# Reading a two-helix binder against a sigma-factor surface

The most distinctive residue of this site was a tryptophan, set on the target's helices among other aromatic residues and a scatter of charged ones. The target was an RNA polymerase sigma-70 factor (Family 1) from Parabacteroides, a member of the protein family that guides RNA polymerase to promoters. The binder was a 65-residue minibinder that met it with two helices. Every structure and every outcome below was computed from models of the interface; nothing was measured at the bench.

Target sequence: MKNGAIISKDLINQLASGDQKAFRSFFDKAYPLIYRFTHYILPHQEDCREVVSEVFYKVWEQREKLPLINDLKAWLYIITRNEAYHYWKQKEKNHTFSINDLPIELAVDPAANDAGIIEEEMVGVYNQAISELPDRCKLIYLMVREEHLSYKEIAEILSISTGTVEQQMHIAIQKIIAIVRKSYPALGVNK

Starting binder sequence: MTEEEREEELREMMKELAQFFELAEEYIKENEDDDDEEAKVRYEVFLLFVLKFARRIAEEMRRLR

Co-folded model of the target and the binder:
């Protein structure tokens, strides 16, 4: 059964015309397939979130060509595989990989599970702290931390003052620190 | 392409970004009371997408200055 029957041609045409609500509908439908496939290649959740978001960014960039693609599902998997390969290559600077050389067992490295589990718990608490931020300061925080935007750039993008950006960042940092310390007192420096 | 045409393209991109921020806020609100971890990861990925778009626009603004 072709994947095109799940994502309608009407939705693809709306997306191609720049309809952002159509993009959201497309995102909701395609996300489970893309995330699951990425997770087979890159089992660490932070890596998956980065790659999957980049895939959707490329879908938006190439939206006008989507109606011309015969097998959209195959195209999405190819884009995903390529982005996962590029992400992997960046992390393994002294290692040459083709995407065909990635074994599933290497992607699920069981020898690193204890250290990976501890790291995942700490990343999970940090990510939850971010998710608990008020929407505006959460967005500003992510624009600084993940997208490396300057306060001036954020102010221009959001049509607010740089002073407001600074204030929202201080609020976000204080809230994140408070939540992390509450969840991880043993990681505190006292011991 | 003229400099005026480039400025108009940037203005269109900023308008698109503002609309994406509104969609991201709606998406977060629709899922903010959801205890489902998969739903939280999904809207976080959508937010990361919007931020990649914002970074692209910021880079274009730097080139025009």
């Amino acid at each position: 059964m072709k994947n095109g029957a799940i994502i309608s041609k009407d939705l693809i045409n709306q997306l191609a015309s720049g309809d952002q609500k159509a993009f959201r509908s497309f995102f909701d439908k395609a996300y489970p397939l893309i995330y699951r496939f990425t997770h087979y290649i890159l089992p660490h959740q932070e890596d998956c979130r980065e790659v999957v978001s980049e895939v959707f960014y490329k879908v938006w960039e190439q939206r006008e060509k989507l109606p011309l693609i015969n097998d959209l599902k195959a195209w999405l998997y190819i884009i995903t595989r390529n982005e996962a390969y590029h992400y992997w290559k960046q992390k393994e600077k002294n290692h040459t990989f083709s995407i065909n050389d990635l074994p599933i067992e290497l992607a699920v490295d069981p020898a690193a599970n204890d250290a990976g589990i501890i790291e995942e718990e700490m990343v999970g608490v940090y990510n939850q702290a971010i998710s608990e931020l008020p929407d505006r300061c959460k967005l500003i925080y992510l624009m600084v931390r993940e997208e490396h935007l300057s306060y001036k750039e954020i102010a221009e993008i959001l049509s607010i003052s740089t002073g407001t950006v600074e204030q929202q960042m201080h609020i976000a940092i204080q809230k994140i620190i408070a939540i992390v310390r509450k969840s991880y007192p043993a990681l505190g420096v006292n011991k | 392409m003229t400099e005026e045409e480039r400025e108009e393209e940037l203005r269109e991109m900023m308008k698109e970004l503002a609309q994406f921020f509104e969609l991201a806020e709606e998406y977060i609100k629709e899922n903010e009371d959801d205890d489902d971890e998969e739903a939280k990861v999904r809207y976080e990925v959508f937010l990361l997408f919007v931020l990649k778009f914002a970074r692209r626009i910021a880079e274009e603004m730097r080139r025009l200055r």

The tryptophan is the target's W60. In the starting model, the binder's F20, F49 and F53 all packed against it. Around this patch, binder K52 paired with the target's E50 and E54, binder E30 with its R24, and binder E16 with its R63. Each candidate below was built on the best design so far, and its edits were kept only if the prediction improved.

## Helix 2, facing F27, E54, W60 and F23

The first candidate carried one edit, R to L at position 42. The binder's R42 had packed on the target's F27 and Y31. The R42L variant's predicted grip on the target was much looser than before, so R42 stayed. The model gave no reliable placement for L42. Leucine keeps some bulk but loses the polar, charged end, which may have mattered here.

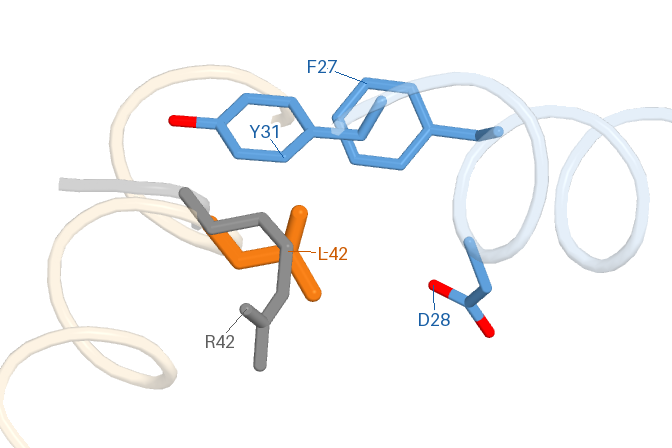
Close-up of R42L, with the old side chain in gray, the new one in orange and the target's F27, D28 and Y31 in blue. The close-ups each come from a single predicted structure, whose polar contacts are dashed; the text follows the consensus of the predictions, so the two can differ.

The next edit was K to Y at position 52. Binder K52 had formed salt bridges with the target's E50 and E54 and had also packed on S53, E54 and Y57. Taken alone, the K52Y variant was predicted to bind the target far less tightly than the best design so far, and it was set aside. Y52 still packed on E54 and Y57, but both salt bridges were gone. The likely cost was the loss of a positive charge facing two acids.

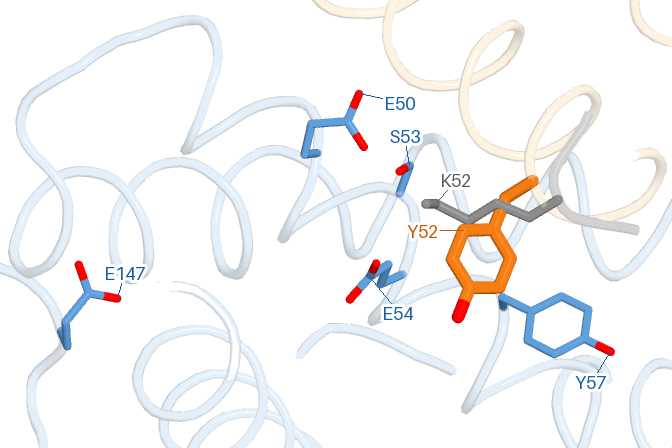
Close-up of K52Y beside the target's E50, S53, E54 and Y57.

The next candidate changed F to W at position 49, where the binder's phenylalanine had packed on the target's F23, F56, Y57 and W60. With F49W present, the binder's hold on the target was expected to loosen greatly, and F49 was retained. No dependable pose emerged for W49. Tryptophan is also aromatic but larger, so it may have been too bulky for this spot.

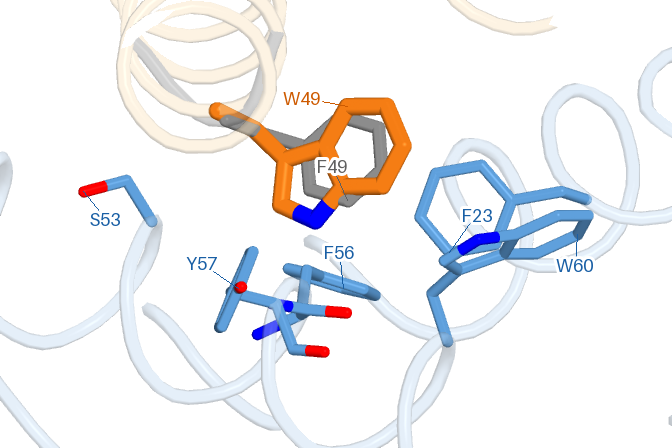
Close-up of F49W beside the target's F23, F56, Y57 and W60.

The edit after that was F to K at position 46. Binder F46 had packed on the target's F23 and F27. Predicted annotation for F46K: strongly affinity-reducing. The best design so far was unchanged, and the position of K46 could not be modelled with confidence. A charged side chain probably made a poor substitute for an aromatic one beside two phenylalanines.

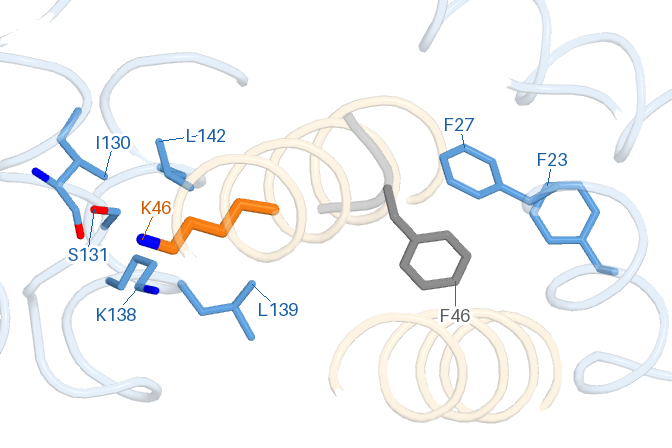
Close-up of F46K, laid onto the earlier design's pose, with the target's F23 and F27 among the residues drawn.

## Position 20, then edits across both helices

On helix 1, the next edit was F to I at position 20. The binder's F20 had packed on the target's Q20, F23 and W60, and its backbone had hydrogen-bonded to Q20. The F20I variant's modelled grip was much looser than before, and F20 stayed. The new contacts could not be read with confidence. Isoleucine is nonpolar but not aromatic, which may be why it served poorly beside F23 and W60.

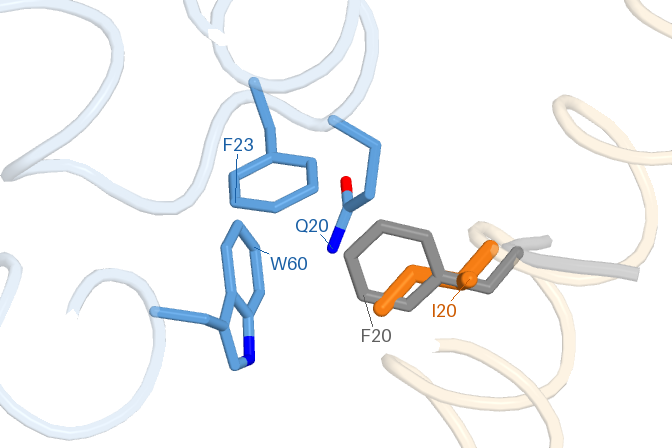
Close-up of F20I beside the target's Q20, F23 and W60.

The next candidate combined four edits: L to F at position 23, R to M at 42, K to Y at 52 and R to E at 62. Binder L23 had packed on the target's Q20, R42 on F27 and Y31, and K52 had held its acidic partners; R62 had no steady contact. Taken together, these edits were predicted to bind the target far less tightly than the best design so far, and none was kept. No trustworthy pose was available to explain it. K52Y had already looked costly alone, but the shares of the others could not be separated.

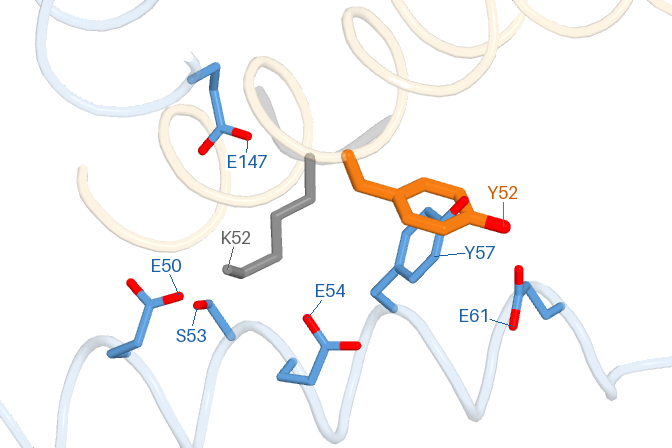
Close-up of K52Y from this candidate, laid onto the earlier design's pose, near the target's E50, E54 and Y57.

Another four-edit candidate paired L to Q at position 23 with V to D at 41, K to Y at 52 and R to Y at 56. Binder V41 had packed on the target's Y35 and R49, while R56 had hydrogen-bonded to and packed on Y57 and formed a salt bridge with E61. With all four present, the binder's hold was expected to loosen greatly, and the edits were dropped. The model placed none of the new side chains reliably. Two positive charges had been lost near target acids, a plausible part of the cause.

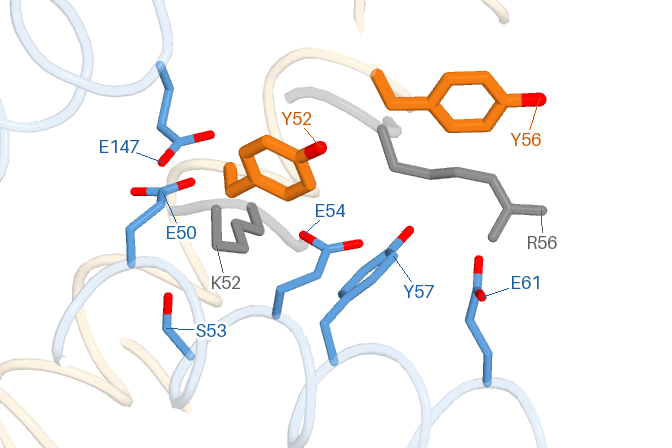
Close-up of K52Y and R56Y, laid onto the earlier design's pose, near the target's E50, E54, Y57 and E61.

## Around the target's Q20

The next edit was Q to I at position 19, where the binder's glutamine had hydrogen-bonded to the target's Q20. Predicted annotation for Q19I: affinity-enhancing, by a plain margin. I19 was carried forward. It packed on Q20, as did binder E16, and L23 now packed on the target's K21; the hydrogen bond from F20's backbone to Q20 was lost. Perhaps shedding glutamine's polar group helped at this spot, though the contacts do not prove it.

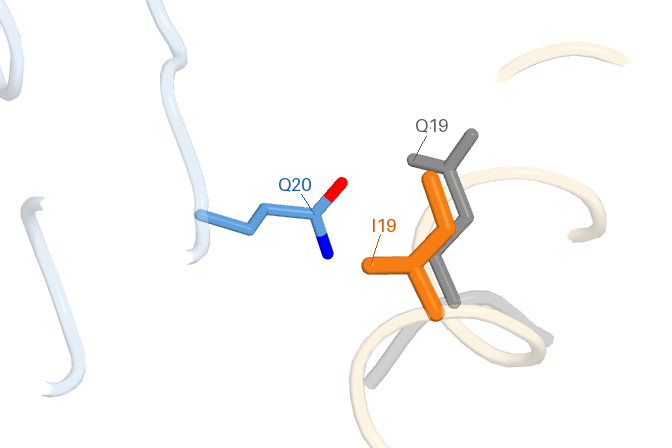
Close-up of Q19I beside the target's Q20.

## Helix 2 along Y35, R49 and V52

Four helix 2 edits came next: V to T at position 41, E to Q at 44, V to L at 45 and L to A at 48. Binder V41 had packed on the target's Y35 and R49, E44 had formed a salt bridge with R49, V45 had packed on F27, Y31, R49, V52 and S53, and L48 had packed on R49. The combined variant's predicted grip was no tighter or looser than before, and the edits were not kept. T41 held Y35, L45 held most of its neighbors, and Q44 and A48 made only faint contacts. Binder E16 gained contact with W60, which may have offset the lost salt bridge.

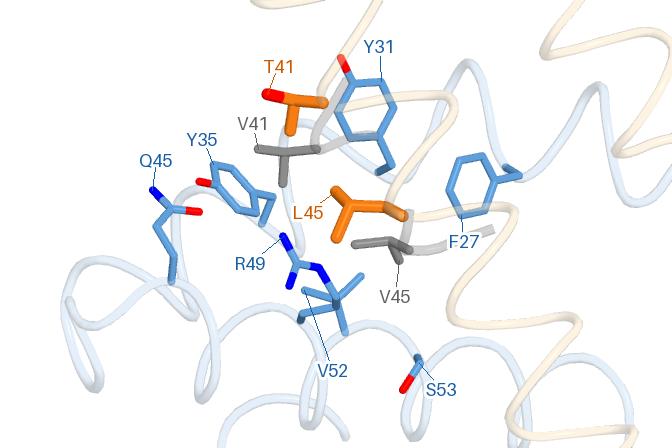
Close-up of V41T and V45L near the target's Y31, Y35, R49 and V52.

The next candidate joined L to D at position 23, F to S at 46, F to V at 49 and F to Y at 53. Binder L23 had packed on the target's Q20 and K21, F46 on F23 and F27, F49 on F23, F56, Y57 and W60, and F53 on Y57 and W60. Taken together, the edits were predicted to bind the target far less tightly than the best design so far, which stood unchanged. The new side chains had no dependable positions. Much nonpolar surface was removed at once, a likely reason, but no single edit can be blamed.

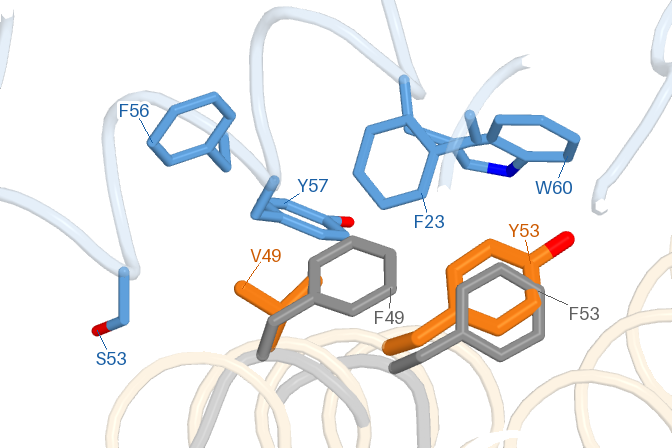
Close-up of F49V and F53Y beside the target's F23, F56, Y57 and W60.

Another candidate brought E to K at position 25, R to Q at 42, L to A at 48 and R to K at 56. Binder E25 had no steady contact, R42 had packed on the target's F27 and Y31, L48 on R49, and R56 had formed a salt bridge with E61. With these four present, the binder's hold was expected to tighten plainly, and all were carried forward alongside I19. Q42 kept its predecessor's two contacts, A48 still packed on R49, and K56 packed on Y57, while E16 gained W60. The contacts do not show which edit helped.

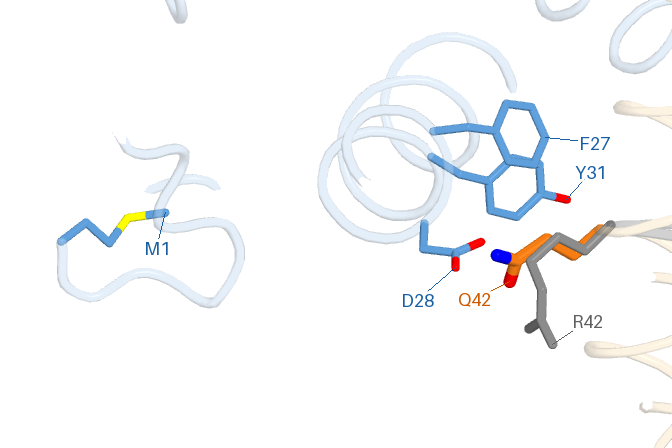
Close-up of R42Q near the target's F27, D28 and Y31.

## The aromatic patch and its charged edge

The next four edits were F to L at position 20, F to R at 46, F to W at 53 and R to K at 55. The three phenylalanines had packed against the target's aromatic patch, F20 and F53 both touching W60; R55 had only grazed E50. Predicted annotation for the set: strongly affinity-reducing. None was kept, and no reliable pose showed what replaced the old contacts. Losing aromatic rings at positions 20 and 46 may have contributed.

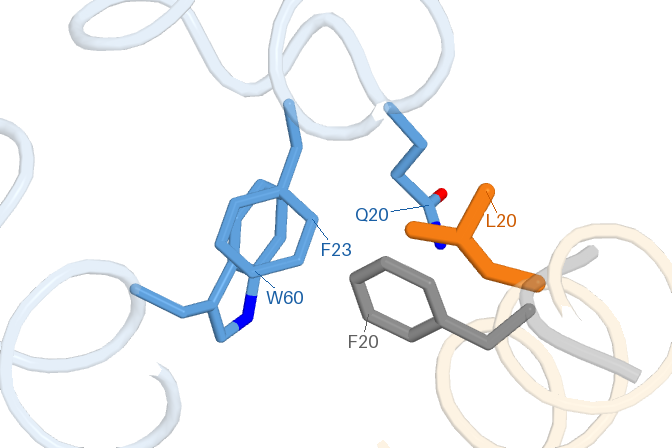
Close-up of F20L, laid onto the earlier design's pose, beside the target's Q20, F23 and W60.

The candidate after it combined F to V at position 20, Y to F at 27, E to L at 30 and K to E at 56. Binder Y27 had packed on the target's R24 and F27 and hydrogen-bonded to D28, E30 had formed a salt bridge with R24, and K56 had packed on Y57. The set's modelled grip was much looser than before, and the best design so far was kept. The new contacts could not be resolved. Several aromatic, polar and charged features changed together, so the loss cannot be divided among them.

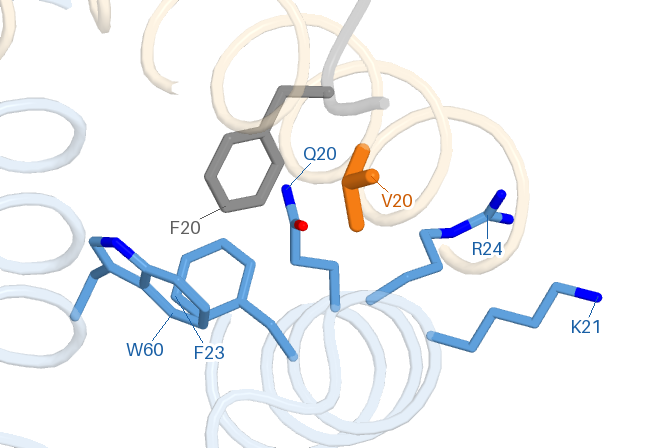
Close-up of F20V, laid onto the earlier design's pose, near the target's Q20, F23 and W60.

Position 52 returned with a single edit, K to S. Binder K52 still bridged to the target's E50 and E54 and packed on S53 and E54. Taken alone, the K52S variant was predicted to bind the target less tightly than the best design so far, a plain loss, and lysine remained. S52 only grazed E54. Like tyrosine, serine lacks the positive charge that these acids probably favor.

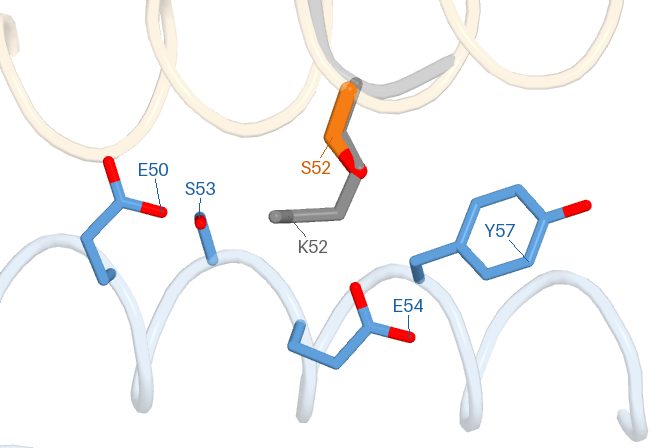
Close-up of K52S beside the target's E50, S53, E54 and Y57.

The next edit was I to G at position 19, where the binder's isoleucine had packed on the target's Q20. With I19G present, the binder's hold was expected to stay about the same, so I19 was retained. G19 made only slight contact with Q20, and E16 stopped packing there, while Q42 gained a hydrogen bond to D28. Isoleucine's own packing may therefore matter little.

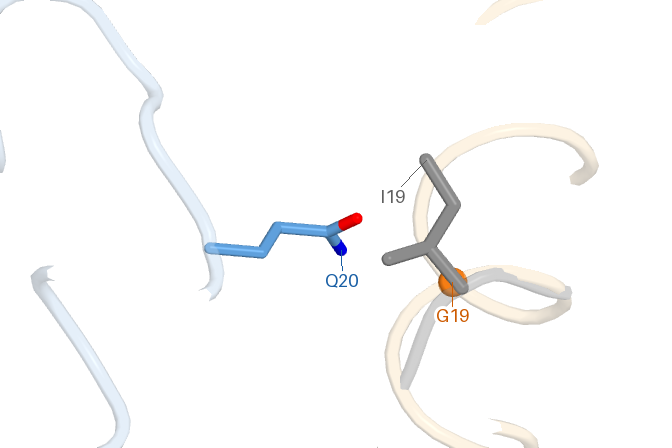
Close-up of I19G beside the target's Q20.

At position 30, the edit was E to F. Binder E30 had formed a salt bridge with the target's R24. Predicted annotation for E30F: strongly affinity-reducing, so E30 stayed. F30 found no steady partner. L23 and Y27 picked up contacts with R24, but E16 lost its packing on W60 and its salt bridge with R63. Removing the negative charge opposite R24 was the likeliest cause.

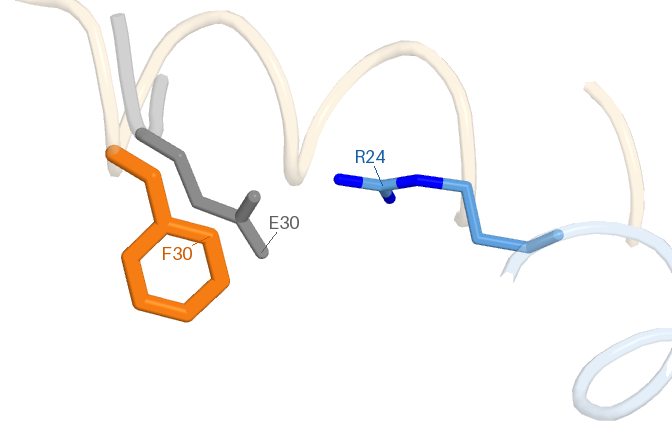
Close-up of E30F beside the target's R24.

## What this target wants from a binder

The overall best design carried Q19I, E25K, R42Q, L48A and R56K, and was predicted to bind far more tightly than the start.

Final binder sequence: MTEEEREEELREMMKELAIFFELAKEYIKENEDDDDEEAKVQYEVFLAFVLKFARKIAEEMRRLR

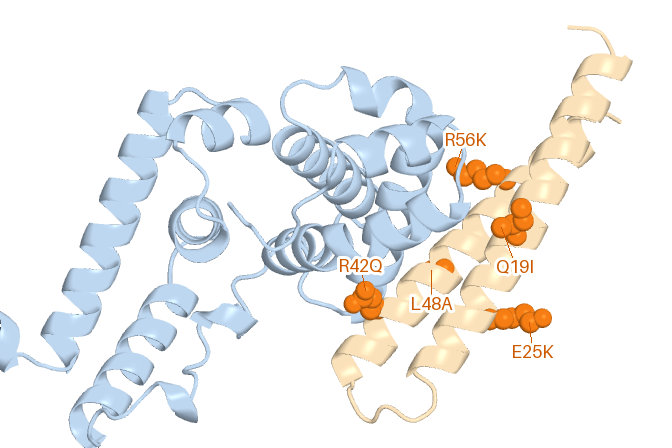
The whole final complex, with the target in pale blue, the binder in pale orange and the side chains that differ from the start as orange spheres.

The predictions favor phenylalanine at binder positions 20, 46 and 49, set against the target's F23, F27 and W60. Single edits to isoleucine, lysine and tryptophan there all looked costly. F53 also touches W60, but it was changed only in groups, so its own weight is unknown.

Charge should match the target's edges: lysine at 52 for E50 and E54, and glutamate at 30 for R24. Both were supported by single edits. E44 pairs with R49, yet glutamine was tolerated there within a group.

Position 42 seems to want a polar side chain, since leucine alone fared badly while glutamine sat in an improved set. Position 19 favored isoleucine over glutamine, and glycine did about as well as isoleucine. Alanine was acceptable at 48 and lysine at 56, though only in combination. Above all, the predictions advise against trading the central phenylalanines for charged or non-aromatic residues, and against removing the charges that face R24, E50 and E54.